Interviewer: What is the target, and where does the binder sit?

Designer: It is acyl carrier protein phosphodiesterase from Flavobacteriia. A 78-residue minibinder lays its second and third helices against a mostly helical patch of the surface.

Interviewer: Here is the target sequence: MNYLAHLFLSGNNDLLKIGNFMADGIRGNDYLNFPEEVKNGIILHRHIDTFTDAHPMYRKSKHRLHEKYGHYAGVIMDILYDHFLAKNWSHYCDEKLEDYAANFYKSLEDNYNILTEKTQHLLPYMTQRNWLVNYATIAGIEMILFQMDYRTKHRANMQEAVVELQEFYVEFEEEFTLFFEELSAFCLEQIKNKTRK

And here is the starting binder: NDDPNTPEGKLARLKRALLKVYDESDDAATFKAEAKKEAGKFFDSLSEKEDFQTFTIAGKIFFSVRDAFRAKMAAAAQ

Backbone model:
Amino acid sequence: MNYLAHLFLSGNNDLLKIGNFMADGIRGNDYLNFPEEVKNGIILHRHIDTFTDAHPMYRKSKHRLHEKYGHYAGVIMDILYDHFLAKNWSHYCDEKLEDYAANFYKSLEDNYNILTEKTQHLLPYMTQRNWLVNYATIAGIEMILFQMDYRTKHRANMQEAVVELQEFYVEFEEEFTLFFEELSAFCLEQIKNKTRK
Amino acid sequence: NDDPNTPEGKLARLKRALLKVYDESDDAATFKAEAKKEAGKFFDSLSEKEDFQTFTIAGKIFFSVRDAFRAKMAAAAQ
Repeated sequence: MNYLAHLFLSGNNDLLKIGNFMADGIRGNDYLNFPEEVKNGIILHRHIDTFTDAHPMYRKSKHRLHEKYGHYAGVIMDILYDHFLAKNWSHYCDEKLEDYAANFYKSLEDNYNILTEKTQHLLPYMTQRNWLVNYATIAGIEMILFQMDYRTKHRANMQEAVVELQEFYVEFEEEFTLFFEELSAFCLEQIKNKTRK
Repeated sequence: NDDPNTPEGKLARLKRALLKVYDESDDAATFKAEAKKEAGKFFDSLSEKEDFQTFTIAGKIFFSVRDAFRAKMAAAAQ
């Protein structure tokens, strides 16, 4: 799953969201240096990735991309799945997507001093371009894929995956819907019982 | 501004390079390979402190030239 889904699956706790958001830049035991709720967010992020990678619907979706995109099929599929969350946002959340995104950017600003250096550098870009809202449109997804491909130096032409997104739109949406119901239930259980290590 | 040491100058050079690829490519596979090469050179030329606006403008340039090339190929196929 990509940024939007990780935030949503963290529930209403801002520090849990921040931990989940930052987790890609935090390796091994480095998470131990953060506040408790941020640590729990990092742990939740790792559980989400493990659950996602093993899920039959996610694997079915990703396999459809494997021949053309190879090793990059996973990162592409994570971005494409966030599209369906954003497009159908009113089904999952009573707060408007625009307000949800703005509230998260404010929470990052309010907690600036505990952010990773990577997250501090990203924050102006996210706010200026409203990245989280861009998942809701095909044009927004294409730009996200383009920037991911070149900013991370993958050079796989990931932005072309909007062709496959549109070709298999119904299939991807059905697979996402089944997958995300199970992932959402898993995350609620993880938060309720304990995400700490 | 055409200064190769500024983001604006680098974007202008990217646009000219992509328009040259547009003019010189005879098929979609050639355009795709050469456009990828020029975009790669552009992104490799950016400092780590280049702002997100530069990346967005580069994406808009790239998509604009790609879409024009696709239209040219579609017209030639008729």

What holds them together?

Designer: Target residues Y125, F146 and Y150 offer aromatic surfaces, while E142, R155 and E160 form salt bridges with the binder. All structures and binding changes here are computed, not measured. Each variant is compared with the template, meaning the best design so far.

Interviewer: Does K32→H/F52→L make this binder stickier to the target?

Designer: No, it is predicted to be less sticky. In the template, K32 on helix 2 forms a salt bridge with target E160, and F52 on helix 3 rests against target Y125. Histidine is mostly uncharged and leucine has no ring, so either swap could be responsible. The variant has no reliable pose to inspect.

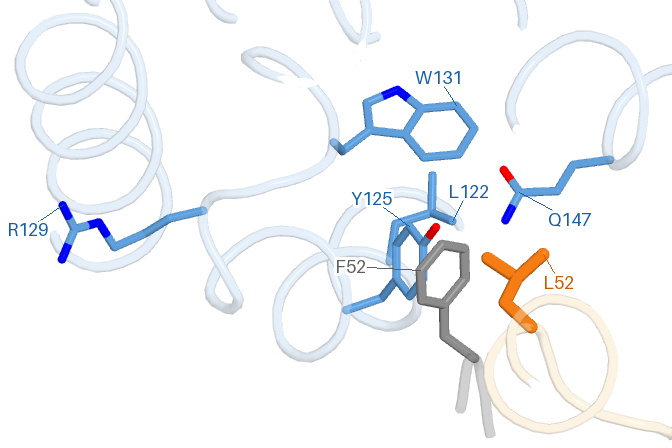
Binder swap F52→L is shown near target L122, Y125 and W131, with the old side chain gray, the new one orange and target residues blue. The close-ups each come from a single predicted structure, whose polar contacts are dashed; a bond that most other predictions lack is treated as absent in the text.

Interviewer: Is the binder improved by F43→I?

Designer: It appears not; predicted binding worsens sharply. F43, on helix 2, lies against target F146 and Y150. The variant cannot be placed with confidence, but a shorter, branched side chain probably fits those rings less well than a flat aromatic one.

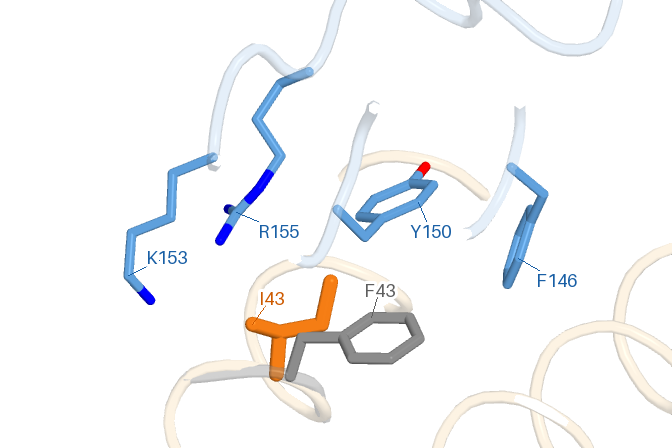
Binder swap F43→I is overlaid on the earlier design's pose, beside target F146 and Y150.

Interviewer: Any binding benefit from A39→Y/F43→Y?

Designer: None. It's a large predicted liability. Both helix 2 positions touch target Y150 in the template, and F43 also meets target F146. One swap adds a whole ring and the other just a hydroxyl, so crowding is plausible. The bound arrangement is uncertain, and this pair alone cannot assign blame.

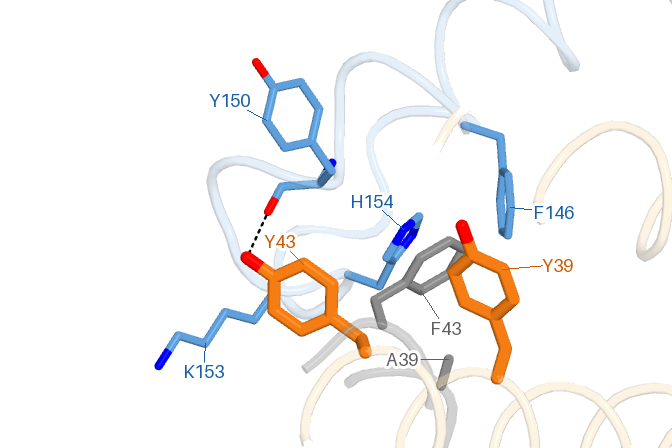
Binder swaps A39→Y/F43→Y appear with target F146, Y150, K153 and H154.

Interviewer: Suppose F43→I/F63→A goes in. What happens to binding?

Designer: Predicted binding decreases steeply, and no dependable pose emerges. F63, on helix 3, nestles among target E142, M143, F146 and Q159, a span alanine is unlikely to cover. Since F43→I is already very costly alone, the share due to F63→A is unclear.

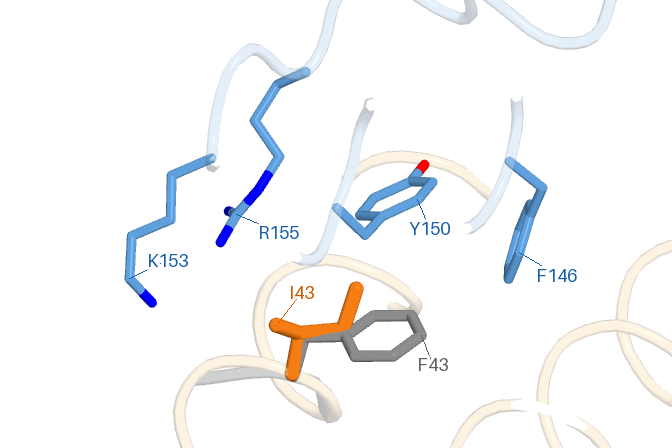
Binder swap F43→I is laid onto the earlier design's pose, near target F146, Y150 and R155.

Interviewer: Does A39→W make it stickier?

Designer: No, far less sticky in the prediction. The small methyl group of A39 sits against target Y150. There is no trustworthy pose for tryptophan, but both variants with a big ring here fare badly, which suggests there is little spare room.

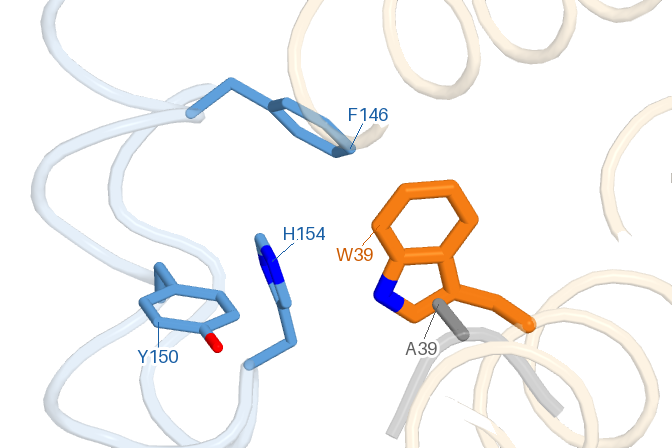
Binder swap A39→W is drawn beside target F146, Y150 and H154.

Interviewer: Is the binder improved by G40→D/F52→D?

Designer: It appears so; predicted binding strengthens, and this becomes the template. On helix 2, G40 only grazes target Y150 and R155, whereas D40 hydrogen-bonds to Y150. D52 keeps its predecessor's contact with target Y125, reaches target W131 and forms a salt bridge with target R151. Binder D51 and Q53 also settle against Y125, with D51 hydrogen-bonding to it. Acidic side chains plausibly suit this arginine-rich surface, though neither swap can be credited separately.

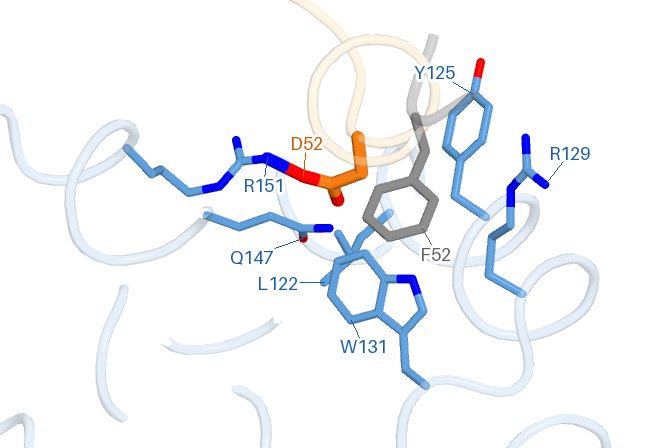
Binder swap F52→D is shown among target Y125, W131 and R151.

Interviewer: Any benefit from I57→P?

Designer: None. It's a severe liability in the prediction, with no clear docking position. I57 only brushes target R129, so lost contact explains little. Proline lacks the backbone hydrogen that a helix uses for bonding, and it probably distorts helix 3.

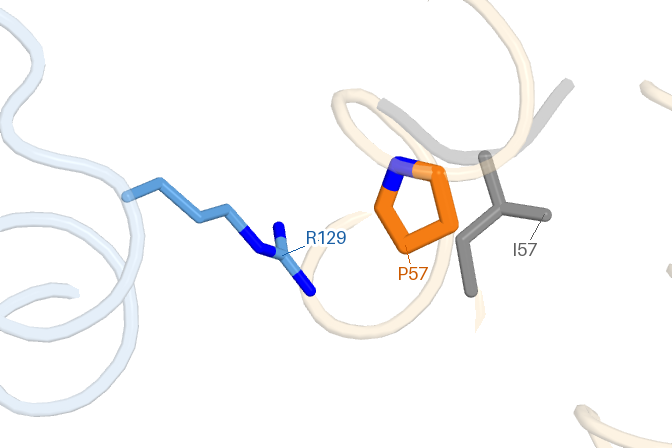
Binder swap I57→P appears next to target R129.

Interviewer: What happens to binding with D51→F?

Designer: Modelled binding increases, and the swap joins the template. This helix 3 position gives up its hydrogen bond and packing with target Y125, and the new ring lies against target Q147, Y150 and R151. Elsewhere, binder K36 gains contact with target R155, binder D52 leaves target W131, and binder F55 leaves Y150 and R151. F51 seems to take over that surface from F55, and may cover it better.

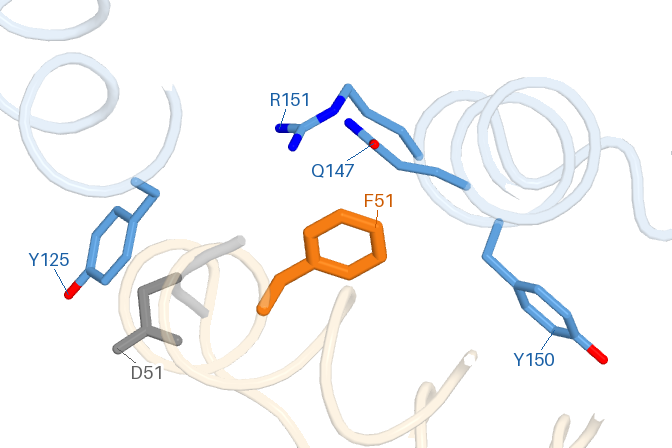
Binder swap D51→F is drawn with target Y125, Q147, Y150 and R151.

Interviewer: Does F43→M make the binder stickier?

Designer: No, it is expected to be much less sticky, and its placement is unresolved. Methionine is hydrophobic, but it is flexible and has no flat face to offer target F146 and Y150. Greasiness alone seems insufficient here.

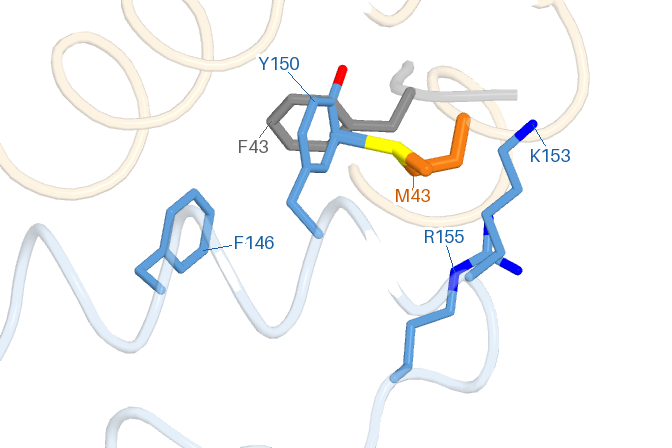
Binder swap F43→M is shown near target F146, Y150 and R155.

Interviewer: Is it improved by K36→R?

Designer: It appears not; computed binding worsens greatly. K36, on helix 2, hydrogen-bonds to the backbone of target R155 and lies along that loop at R155 and N157. Arginine instead pairs with target D149 and puts its positive charge near that of R155. Target Y150 also loses its contact with binder A39 and its hydrogen bond to binder D40, bonding to binder D44 instead. Lysine's slimmer tip may fit the loop in a way that charge alone cannot reproduce.

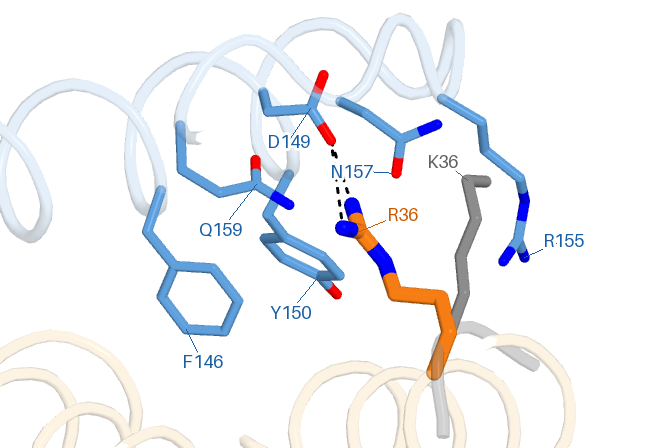
Binder swap K36→R appears with target D149, Y150, R155 and N157.

Interviewer: Any binding benefit from F55→S?

Designer: Yes, a predicted benefit, and it is carried forward. In the template, F55 on helix 3 simply leans on target Q147. Serine hydrogen-bonds to that glutamine, and so does neighbouring binder T56, although binder D40 loses a salt bridge with target R155. A small hydroxyl group probably suits the glutamine's amide better than a bulky ring does.

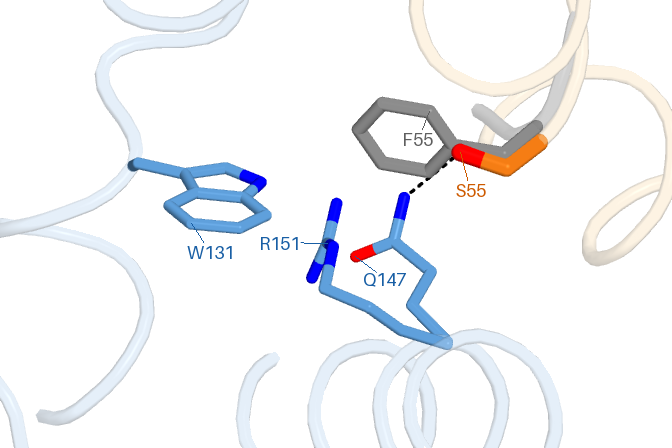
Binder swap F55→S is drawn beside target W131, Q147 and R151.

Interviewer: Say E48→Q/F63→K is introduced. What happens?

Designer: Predicted binding falls a long way, leaving no convincing pose. E48, on helix 3, forms a salt bridge with target K118, which neutral glutamine cannot do. The other swap puts a charge where F63 meets the hydrophobic target residues M143 and F146. Either or both could contribute.

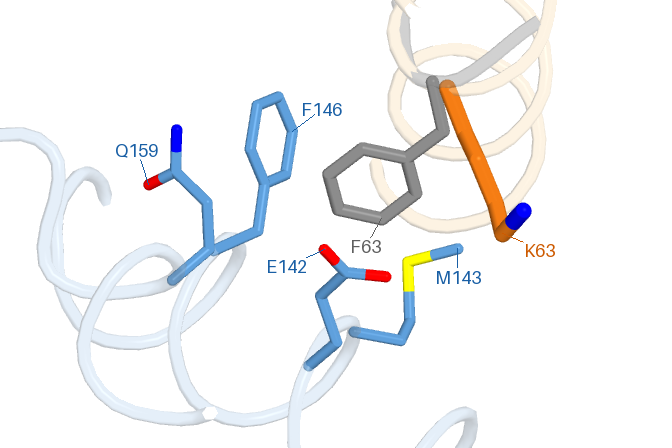
Binder swap F63→K is overlaid on the earlier design's pose, among target E142, M143, F146 and Q159.

Interviewer: Does F63→Y make it stickier?

Designer: No, the prediction is far less sticky. Tyrosine still touches target E142, M143 and F146, but contact with target Q159 disappears and the binder shifts. Only a hydroxyl is added, so this spot may be too snug for it or poorly suited to a polar tip.

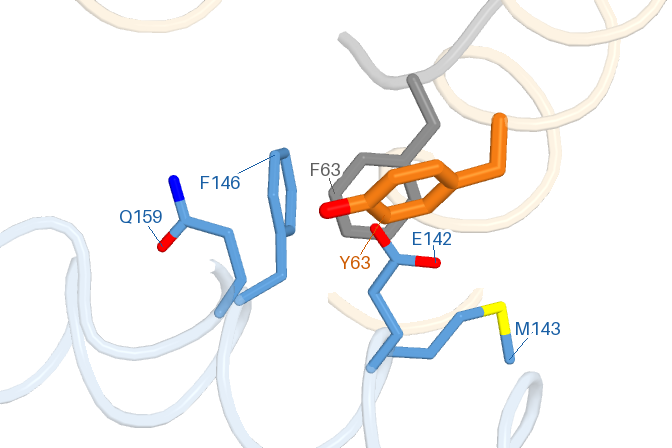
Binder swap F63→Y is shown with target E142, M143, F146 and Q159.

Interviewer: Is the current template improved by F43→I?

Designer: It appears not; predicted binding is again much worse. Isoleucine touches target Y150 and R155 but no longer reaches target F146. Binder F42 and L46 move onto Y150, while binder A39 loses its packing there and D40 its hydrogen bond. Binder F51 also parts from target Q147. The ring at 43 appears to bridge F146 and Y150 and keep its neighbours in position.

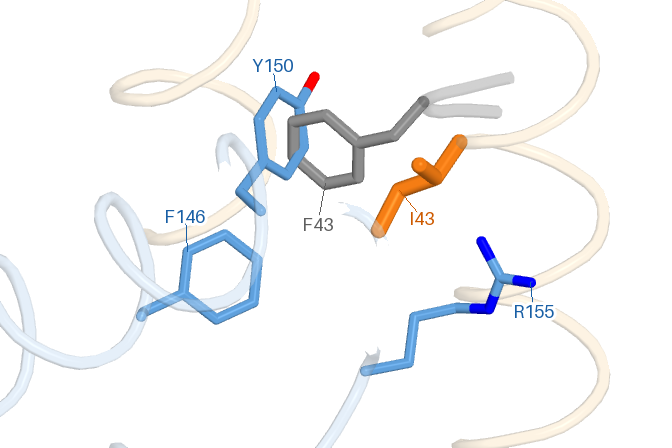
Binder swap F43→I appears beside target F146, Y150 and R155.

Interviewer: Any benefit from A58→K?

Designer: None. It's a major predicted liability. A58, on helix 3, makes only glancing contact with target F146, and the variant has no reliable pose, so the contacts don't explain the loss. There may be no room for a long, charged side chain.

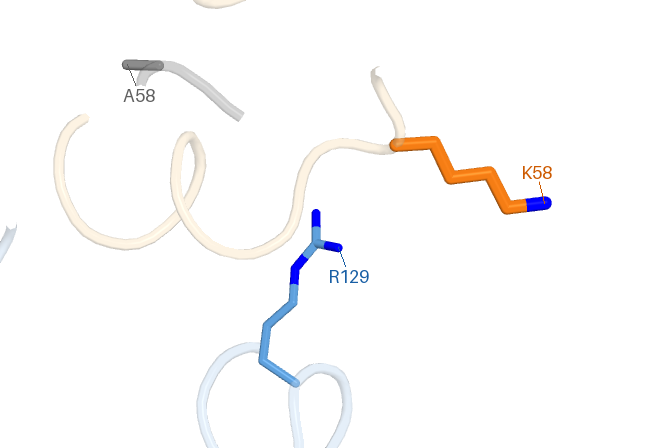
Binder swap A58→K is laid onto the earlier design's pose, with target R129.

Interviewer: What happens to binding with F43→E?

Designer: It is predicted to drop heavily, with the binder's position left uncertain. Glutamate removes the ring and would bring a charge against target F146 and Y150, where shedding its surrounding water is likely to be costly.

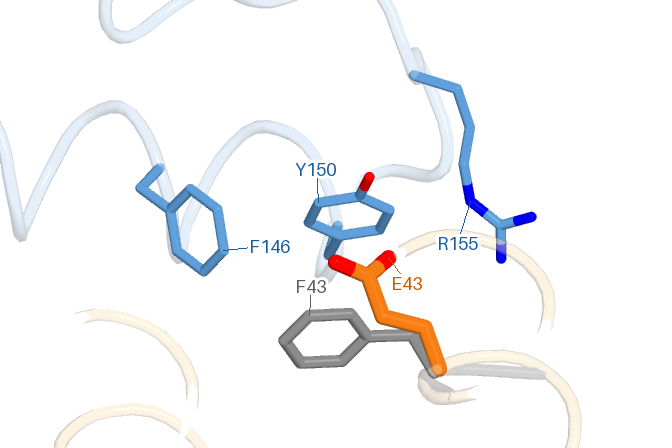
Binder swap F43→E is superimposed on the earlier design's pose, near target F146, Y150 and R155.

Interviewer: Does F43→V/R66→K make the binder stickier?

Designer: No, much less sticky as modelled, and without a settled pose. Valine is even shorter than isoleucine and probably misses target F146 too. R66, on helix 3, forms a salt bridge with target E142; lysine keeps the charge with less reach, but its own effect isn't isolated.

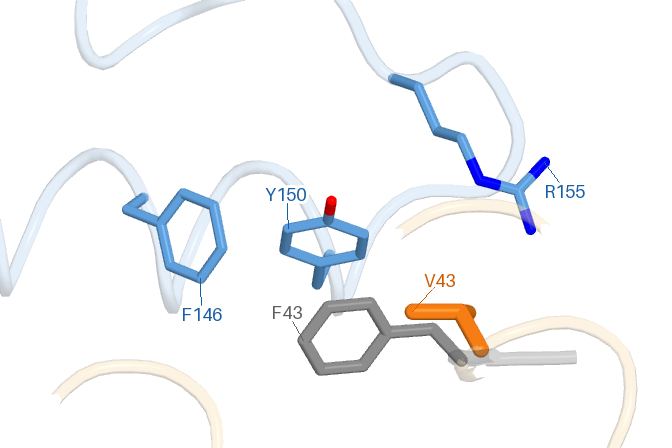
Binder swap F43→V is drawn with target F146, Y150 and R155.

Interviewer: Is the binder improved by K32→R/F43→Y?

Designer: It appears not; predicted binding is about the same, so the template stays. R32 preserves the salt bridge with target E160, and Y43 rests on target F146 and Y150 as phenylalanine does. Binder S55 gains packing against target Q147 while F51 loses it. This supports the need for a ring at 43, and hints that A39→Y is the trouble in the earlier tyrosine pair, although the templates differ.

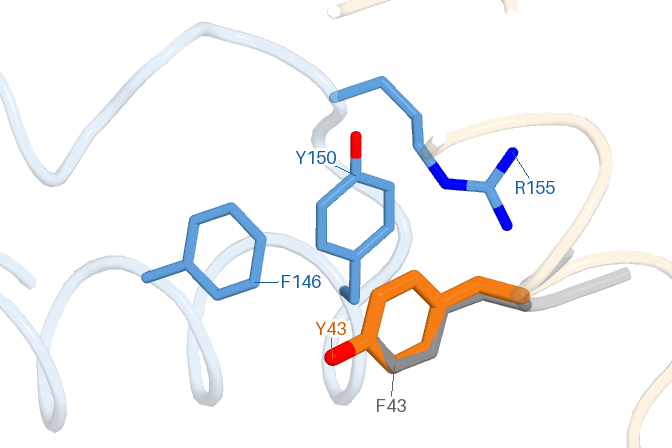
Binder swap F43→Y is shown beside target F146, Y150 and R155.

Interviewer: Which design ranks best overall?

Designer: The one carrying G40→D/D51→F/F52→D/F55→S. It is predicted to bind far better than the start, with a confidently modelled interface.

Its sequence is: NDDPNTPEGKLARLKRALLKVYDESDDAATFKAEAKKEADKFFDSLSEKEFDQTSTIAGKIFFSVRDAFRAKMAAAAQ

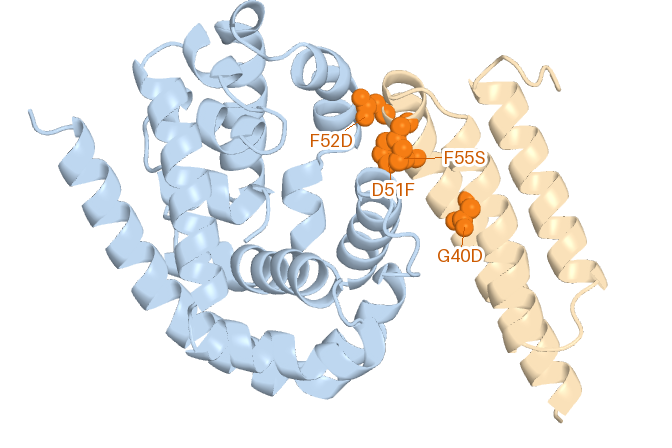
The whole final complex shows the target in pale blue and the binder in pale orange, with side chains that differ from the start as orange spheres.

Interviewer: So what does this target want from a binder?

Designer: The predictions favor an aromatic core around target F146 and Y150. On the binder, that means phenylalanine at 51 and 63, and phenylalanine or perhaps tyrosine at 43, with F62 also resting on F146.

Around that core, they favor small polar partners: binder D40 for target Y150, and binder S55 and T56 for target Q147. Binder D52, which arrives together with D40, ends up against target L122 and Y125 without its earlier salt bridge. Lysine at binder 36 holds the backbone of the target loop. Complementary charges complete the interface, with binder K32, D44, E48 and R66 facing target E160, R155, K118 and E142 respectively, though none of those pairs is tested alone.

On the binder, the predictions argue against bulky rings at 39, lysine at 58, proline at 57 and non-aromatic side chains at 43. Even the conservative-looking K36→R and F63→Y are best avoided, apparently because those positions depend on exact shape as well as chemical class.